# Side-chain replacements in a minibinder against RNA pyrophosphohydrolase

The starting design is a 65-residue minibinder with three helices and a C-terminal tail, set against a bacterial RNA pyrophosphohydrolase.

Target sequence: MSIDLKEKKYRKCVGIMILNQEKKILVGKRIDHPSGFWQMPQGGIDNNEEPEEAVWREMKEEIGTNKAKLIKVSEQWISYDIPQKTLNTLPWGKKYIGQTQKWFAFKFTGDNKDIDVGTKNPEFSEWKWAEMSTMVDNIVPFKRDVYSKILKEFKDIF

Starting binder: DEEEEEEDIRRYLIKIAGRARAMLIEAIRRGDDPNYISNLQRILNKFESALANGEVMRYKNTFSI

Computed backbone of the complex, before any changes:
Amino acid sequence: MSIDLKEKKYRKCVGIMILNQEKKILVGKRIDHPSGFWQMPQGGIDNNEEPEEAVWREMKEEIGTNKAKLIKVSEQWISYDIPQKTLNTLPWGKKYIGQTQKWFAFKFTGDNKDIDVGTKNPEFSEWKWAEMSTMVDNIVPFKRDVYSKILKEFKDIF
Amino acid sequence: DEEEEEEDIRRYLIKIAGRARAMLIEAIRRGDDPNYISNLQRILNKFESALANGEVMRYKNTFSI
Repeated sequence: MSIDLKEKKYRKCVGIMILNQEKKILVGKRIDHPSGFWQMPQGGIDNNEEPEEAVWREMKEEIGTNKAKLIKVSEQWISYDIPQKTLNTLPWGKKYIGQTQKWFAFKFTGDNKDIDVGTKNPEFSEWKWAEMSTMVDNIVPFKRDVYSKILKEFKDIF
Repeated sequence: DEEEEEEDIRRYLIKIAGRARAMLIEAIRRGDDPNYISNLQRILNKFESALANGEVMRYKNTFSI
């Protein structure tokens, strides 16, 4: 990854894969996209915040609970470019050309009733447990490669 | 700088609140599940409250693509 050698144009984020007892993956339907894409929770890392801190904050902010046990962290940051047309619609889209993400896999240890996407800062309109086989088809097209890589890297936890 | 970032986030939040409002209107028209409709109302209220109270900076890391 060569993004470290000069001023970085990738927004740093964490990604969150949460598995239930049936090895299904928690996904939310984005409020900010009309097409009904289903996405694993993710969010930006604050200044002076480590990825390991950010991931617990983002989990609570996006799905209302942190009842989960960490089982794996991606070895590398996984990056993707965002189409310029999409960047033009984002509040941070003038600063960056894409995102770079550190991914964290968790086992859910709560009950479904603990999950609440209507948090203080809502990102999702609804949520569900999704089959692993549907993940790549249901994500926005420019993230399909990233989702394929994540599923491959975390294959051993299924 | 911070003022520019806050204005960018505010504009985006206005857009997202409008989208949530459209989703709510359509859900009511379709006669969707009442719990879903109630959740959309709750979500829209949170966006509108943040805009009304000038508390938009808490969303700076919320919307990732």

Helix 1 lies against target D32 and T89 to P91. Helices 2 and 3 meet target I31 and the loop around P122, while the tail reaches target R11, Q42 and Q99. All structures and outcomes here are model predictions, not experimental results. Each variant is built on and compared with the reference, the best design so far.

## R19I and K46Q

Q: Are R19I and K46Q predicted to let the binder engage the target more strongly?

A: Yes, more strongly, and both enter the reference. Binder I19 gives up arginine's hydrogen bond to the target D32 backbone. Binder Q46 still rests on target T119, K120 and P122. Removing a positive charge beside that lysine may help, though neither replacement is tested alone.

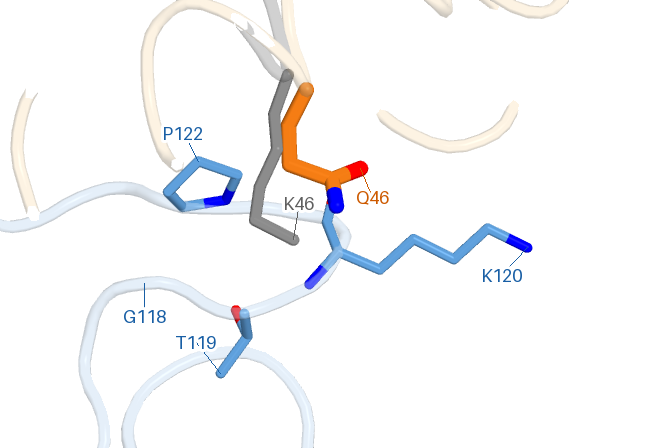
K46Q, old side chain gray and new orange, with target T119, K120 and P122 in blue. The close-ups each come from a single predicted structure, whose polar contacts are dashed; the discussion ignores those that don't recur across predictions.

## Y12D and K15A

Q: Do Y12D and K15A reduce predicted binding?

A: Yes, greatly, and the reference stays. Binder Y12 hydrogen-bonds to target D32 and covers target T89, L90 and P91, whereas binder K15 only grazes target T89. The variant cannot be placed reliably, so losing the ring is only the likely cause.

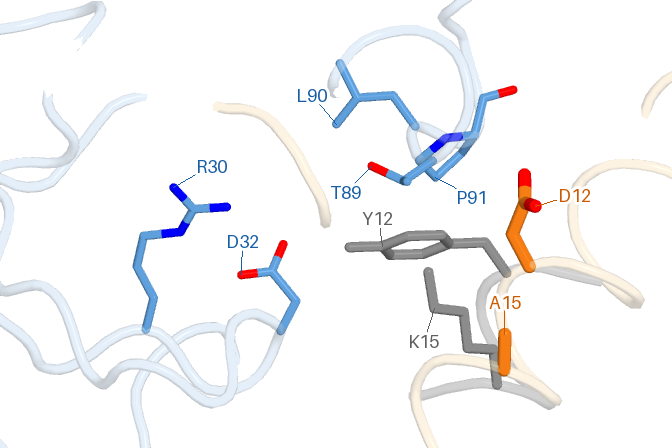
Y12D and K15A with target D32, T89, L90 and P91.

## I16L and F47W

Q: Are I16L and F47W favourable or unfavourable for modelled binding?

A: Unfavourable, so neither is kept. Binder L16 still meets target D32, and binder W47 still meets target I31 and P122. These contacts do not explain the decline.

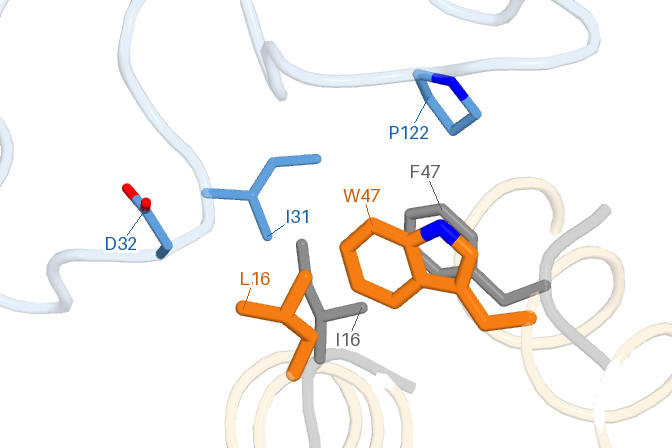
F47W and I16L beside target I31, D32 and P122.

## F47Y

Q: Would you expect F47Y to loosen the binder's hold?

A: No, the predicted hold tightens greatly, making this the reference. The ring stays against target I31 and P122, and its new hydroxyl hydrogen-bonds to that proline's backbone. This probably anchors helix 2 without sacrificing packing. The tail also gains hydrogen bonds to target R30 and W92.

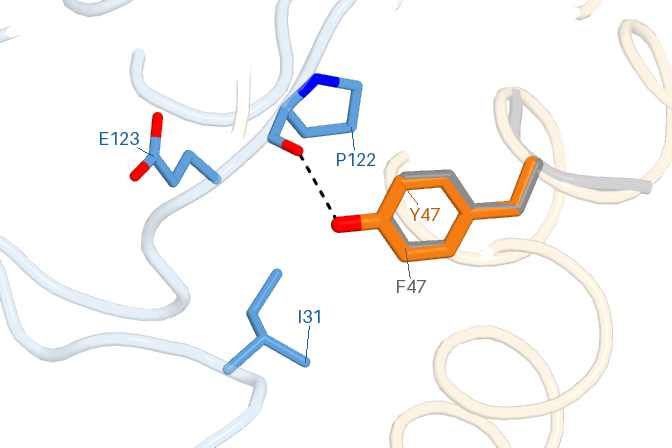
F47Y with target I31, P122 and E123.

## E5F and Y12Q

Q: Would E5F and Y12Q be a gain or a loss for computed binding?

A: A large loss, and both are dropped. Binder F5 trades a salt bridge with target K95 for contact with target P91 and W92. Binder Q12 retains only target P91 among tyrosine's partners, again suggesting that the broad ring matters.

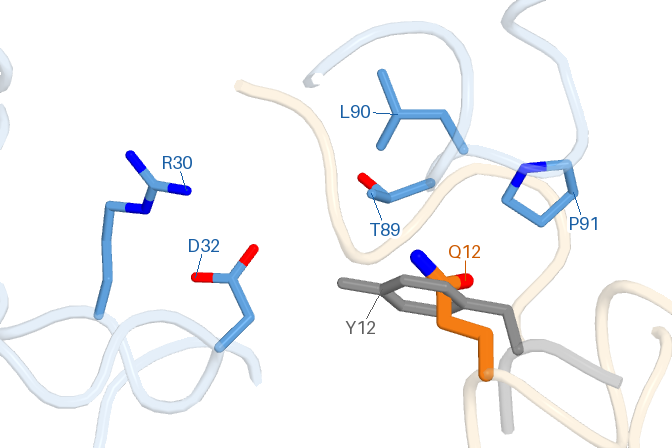
Y12Q with target D32, T89, L90 and P91.

## N39T and Y59F

Q: Will N39T and Y59F strengthen the predicted engagement?

A: Yes, and both join the reference. Binder T39 loses asparagine's hydrogen bond to the target S125 backbone. Binder F59 loses tyrosine's bond to the target K120 backbone but stays on target N121 and P122. The contacts offer no clear reason for the improvement.

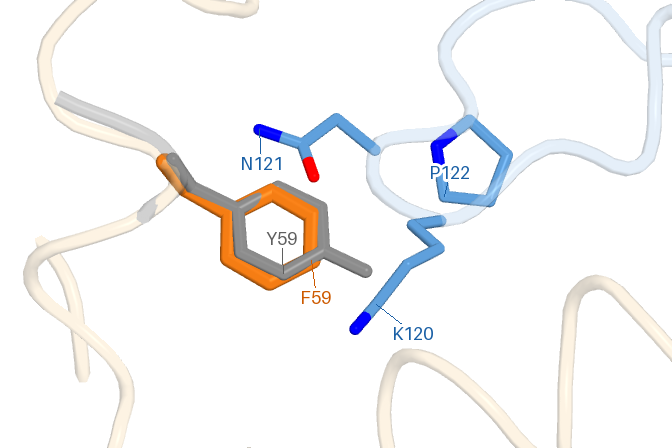
Y59F beside target K120, N121 and P122.

## T39I and S64N

Q: Do T39I and S64N reduce modelled binding?

A: Yes, they reduce it, so the reference stands. Binder position 39 only skims the target either way. Binder N64 keeps most of serine's partners and adds target G43, but loses the hydrogen bond to target Q99. Serine may fit this polar site better.

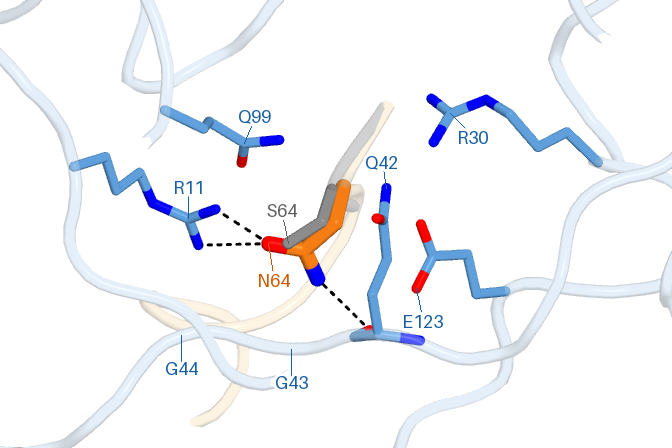
S64N among target R11, Q42, G43 and Q99.

## D8K and Y36N

Q: Are D8K and Y36N predicted to be favourable or unfavourable?

A: Unfavourable, and neither is retained. Binder K8 turns a salt bridge with target K94 into a pairing of like charges, while binder N36 loses tyrosine's contact with target E126. Either change could be responsible.

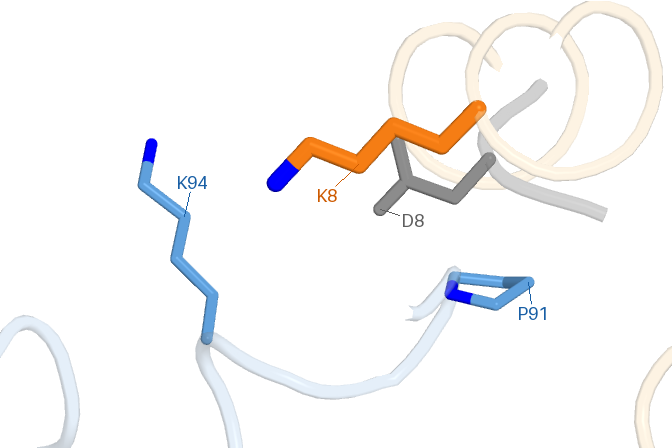
D8K beside target P91 and K94.

## E4Q and I16E

Q: Would you expect E4Q and I16E to loosen the hold?

A: Yes, the computed hold loosens, and the reference stays. Binder Q4 forfeits a salt bridge with target K94. Binder E16 puts a carboxylate near target D32, where isoleucine offered nonpolar contact, so repulsion plausibly contributes.

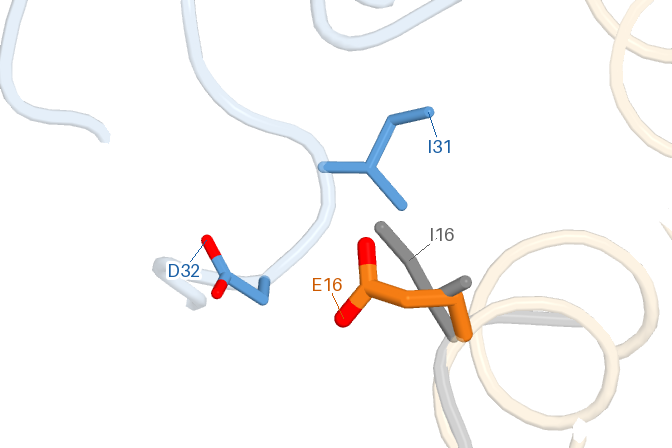
I16E beside target I31 and D32.

## D8A and Q46N

Q: Would D8A and Q46N be a gain or a loss for predicted binding?

A: Neither one, so the reference is unchanged. Binder A8 still touches target P91, but helix 1 loses its salt bridges to target K94 and K95. Binder N46 adds a hydrogen bond to the target T119 backbone. That may compensate, or the bridges may be worth little.

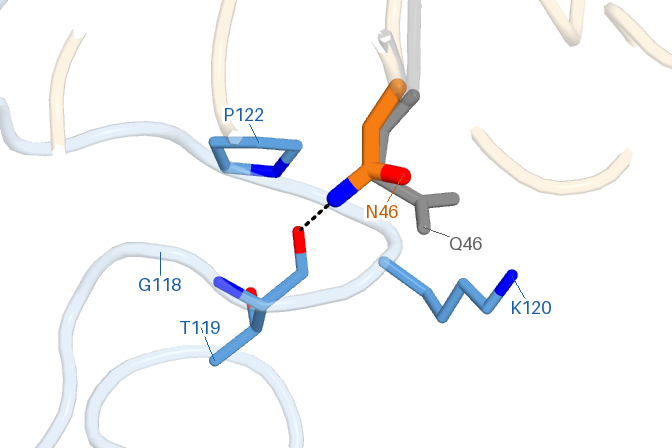
Q46N with target T119, K120 and P122.

## F59E and S64W

Q: Are F59E and S64W expected to let the binder engage more strongly?

A: No, far less strongly, and both are discarded. Binder position 59 leaves target N121 and P122 for target W92, K95 and Y96. Binder W64 makes broad contact but lacks serine's hydrogen bonds to target R11 and Q99. Its bulk may force this end of the binder to rearrange.

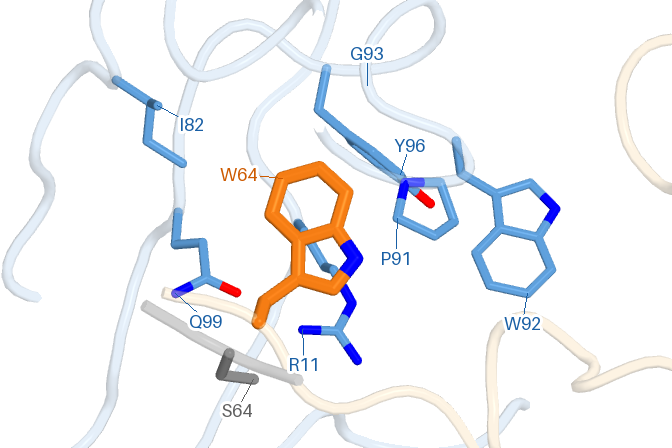
S64W among target R11, I82, W92, Y96 and Q99.

## D8E and I43L

Q: Do D8E and I43L reduce computed binding?

A: Yes, so neither carries forward. Binder E8 preserves the salt bridge to target K94. Binder L43 keeps target P122 but exchanges target I31 for S125, and binder Y47 also loses target I31. Isoleucine's branching may suit this hydrophobic patch better.

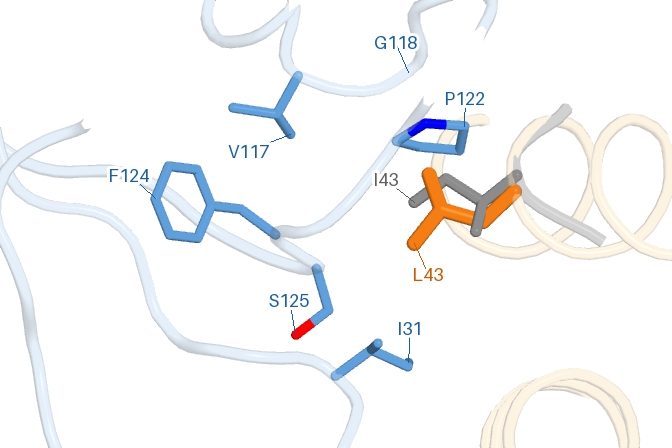
I43L with target I31, P122 and S125.

## E4I and Y36L

Q: Are E4I and Y36L favourable or unfavourable for predicted binding?

A: Unfavourable, and the reference remains. Binder I4 swaps a salt bridge with target K94 for contact with target W92, and binder E5 loses its bridge to target K95, suggesting that helix 1 shifts. Binder L36 still touches target E126.

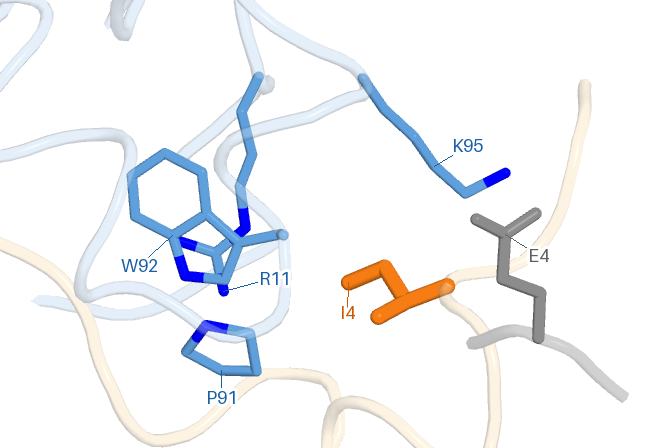
E4I, with the old binder laid onto the new pose, near target P91, W92 and K95.

## A20P and F63G

Q: Would you expect A20P and F63G to loosen the hold?

A: Yes, the modelled hold loosens sharply, and neither is kept. Binder P20 makes fuller contact with target I31 than alanine does, but proline may distort helix 1. Binder G63 loses packing on target P91 and E123 and a backbone hydrogen bond to target W92, probably leaving the tail more mobile.

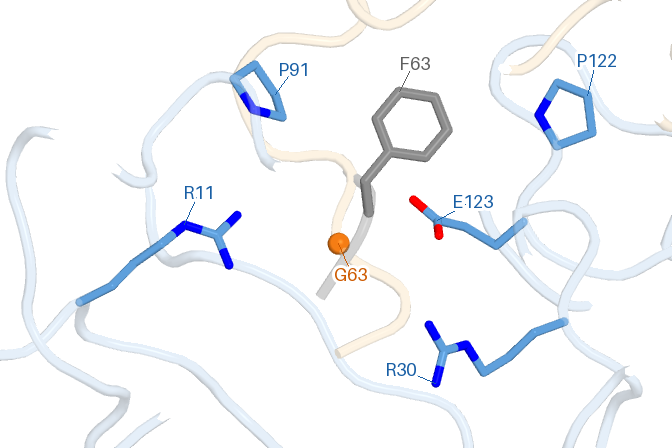
F63G with target P91, P122 and E123.

## Y47F and I65F

Q: Would Y47F and I65F be a gain or a loss for computed binding?

A: Neither, so the reference stands. Binder F47 loses the hydrogen bond to the target P122 backbone, while binder F65 keeps isoleucine's partners and adds target H33 and V140. Given the hydroxyl's earlier benefit, the extra packing may be offsetting its removal.

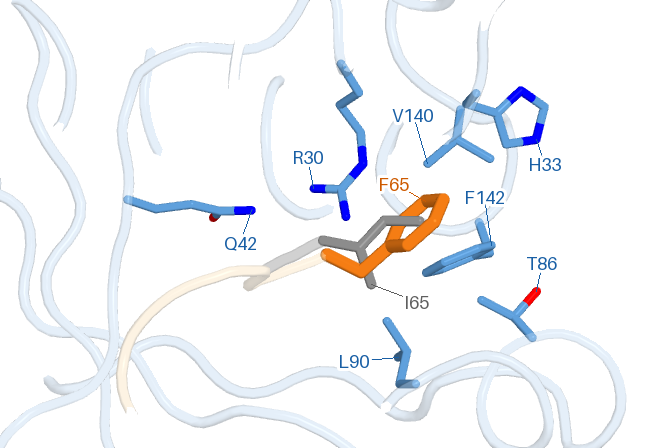
I65F among target H33, L90, V140 and F142.

## E5G and Y47H

Q: Will E5G and Y47H strengthen the predicted engagement?

A: No, they weaken it greatly and are dropped. Binder G5 loses the salt bridge to target K95 and may destabilise its helix. Binder H47 still touches target P122 but lacks tyrosine's hydrogen bond and its contact with target I31.

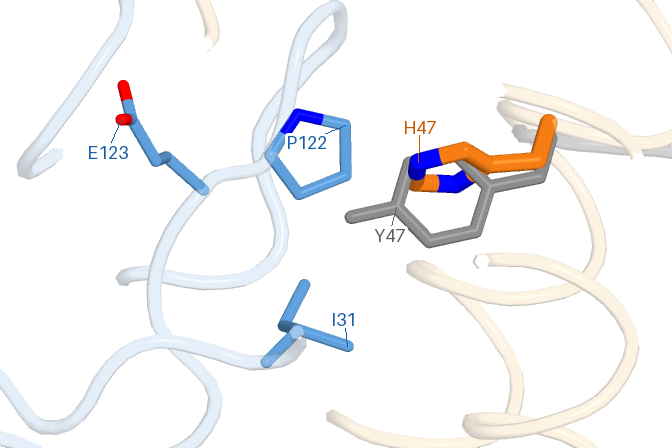
Y47H with target I31, P122 and E123.

## The final design

The best design is the reference formed by N39T and Y59F, which also carries R19I, K46Q and F47Y. Its predicted binding is far better than the starting design's, and its interface is modelled with confidence.

Final binder: DEEEEEEDIRRYLIKIAGIARAMLIEAIRRGDDPNYISTLQRILNQYESALANGEVMRFKNTFSI

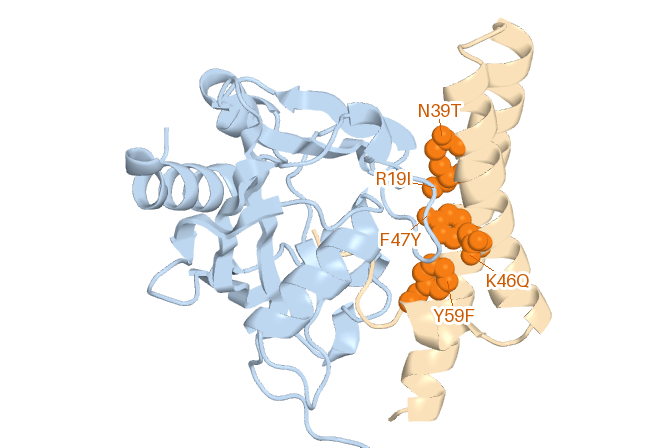
The final complex, target pale blue and binder pale orange, with side chains that differ from the start as orange spheres.

## What this target wants

The predictions favor hydrophobic cover over target I31 and P122, supplied by binder I43 and Y47. Tyrosine at 47, which also bonds to the target backbone, is the only replacement shown to help alone. Evidence from paired replacements supports tyrosine at binder 12, isoleucine at 16, a neutral amide at 46 and phenylalanine at 59. In the binder's tail, it supports phenylalanine at 63, a small hydrogen-bonding serine at 64 and a sizeable hydrophobic residue at 65.

Acidic residues early in helix 1 complement target K94 and K95, though their salt bridges appear dispensable in one variant. The predictions argue against like charges beside target D32 or K94, proline or glycine in helix 1, bulk at binder 64, and removing the rings at binder 12 or 63.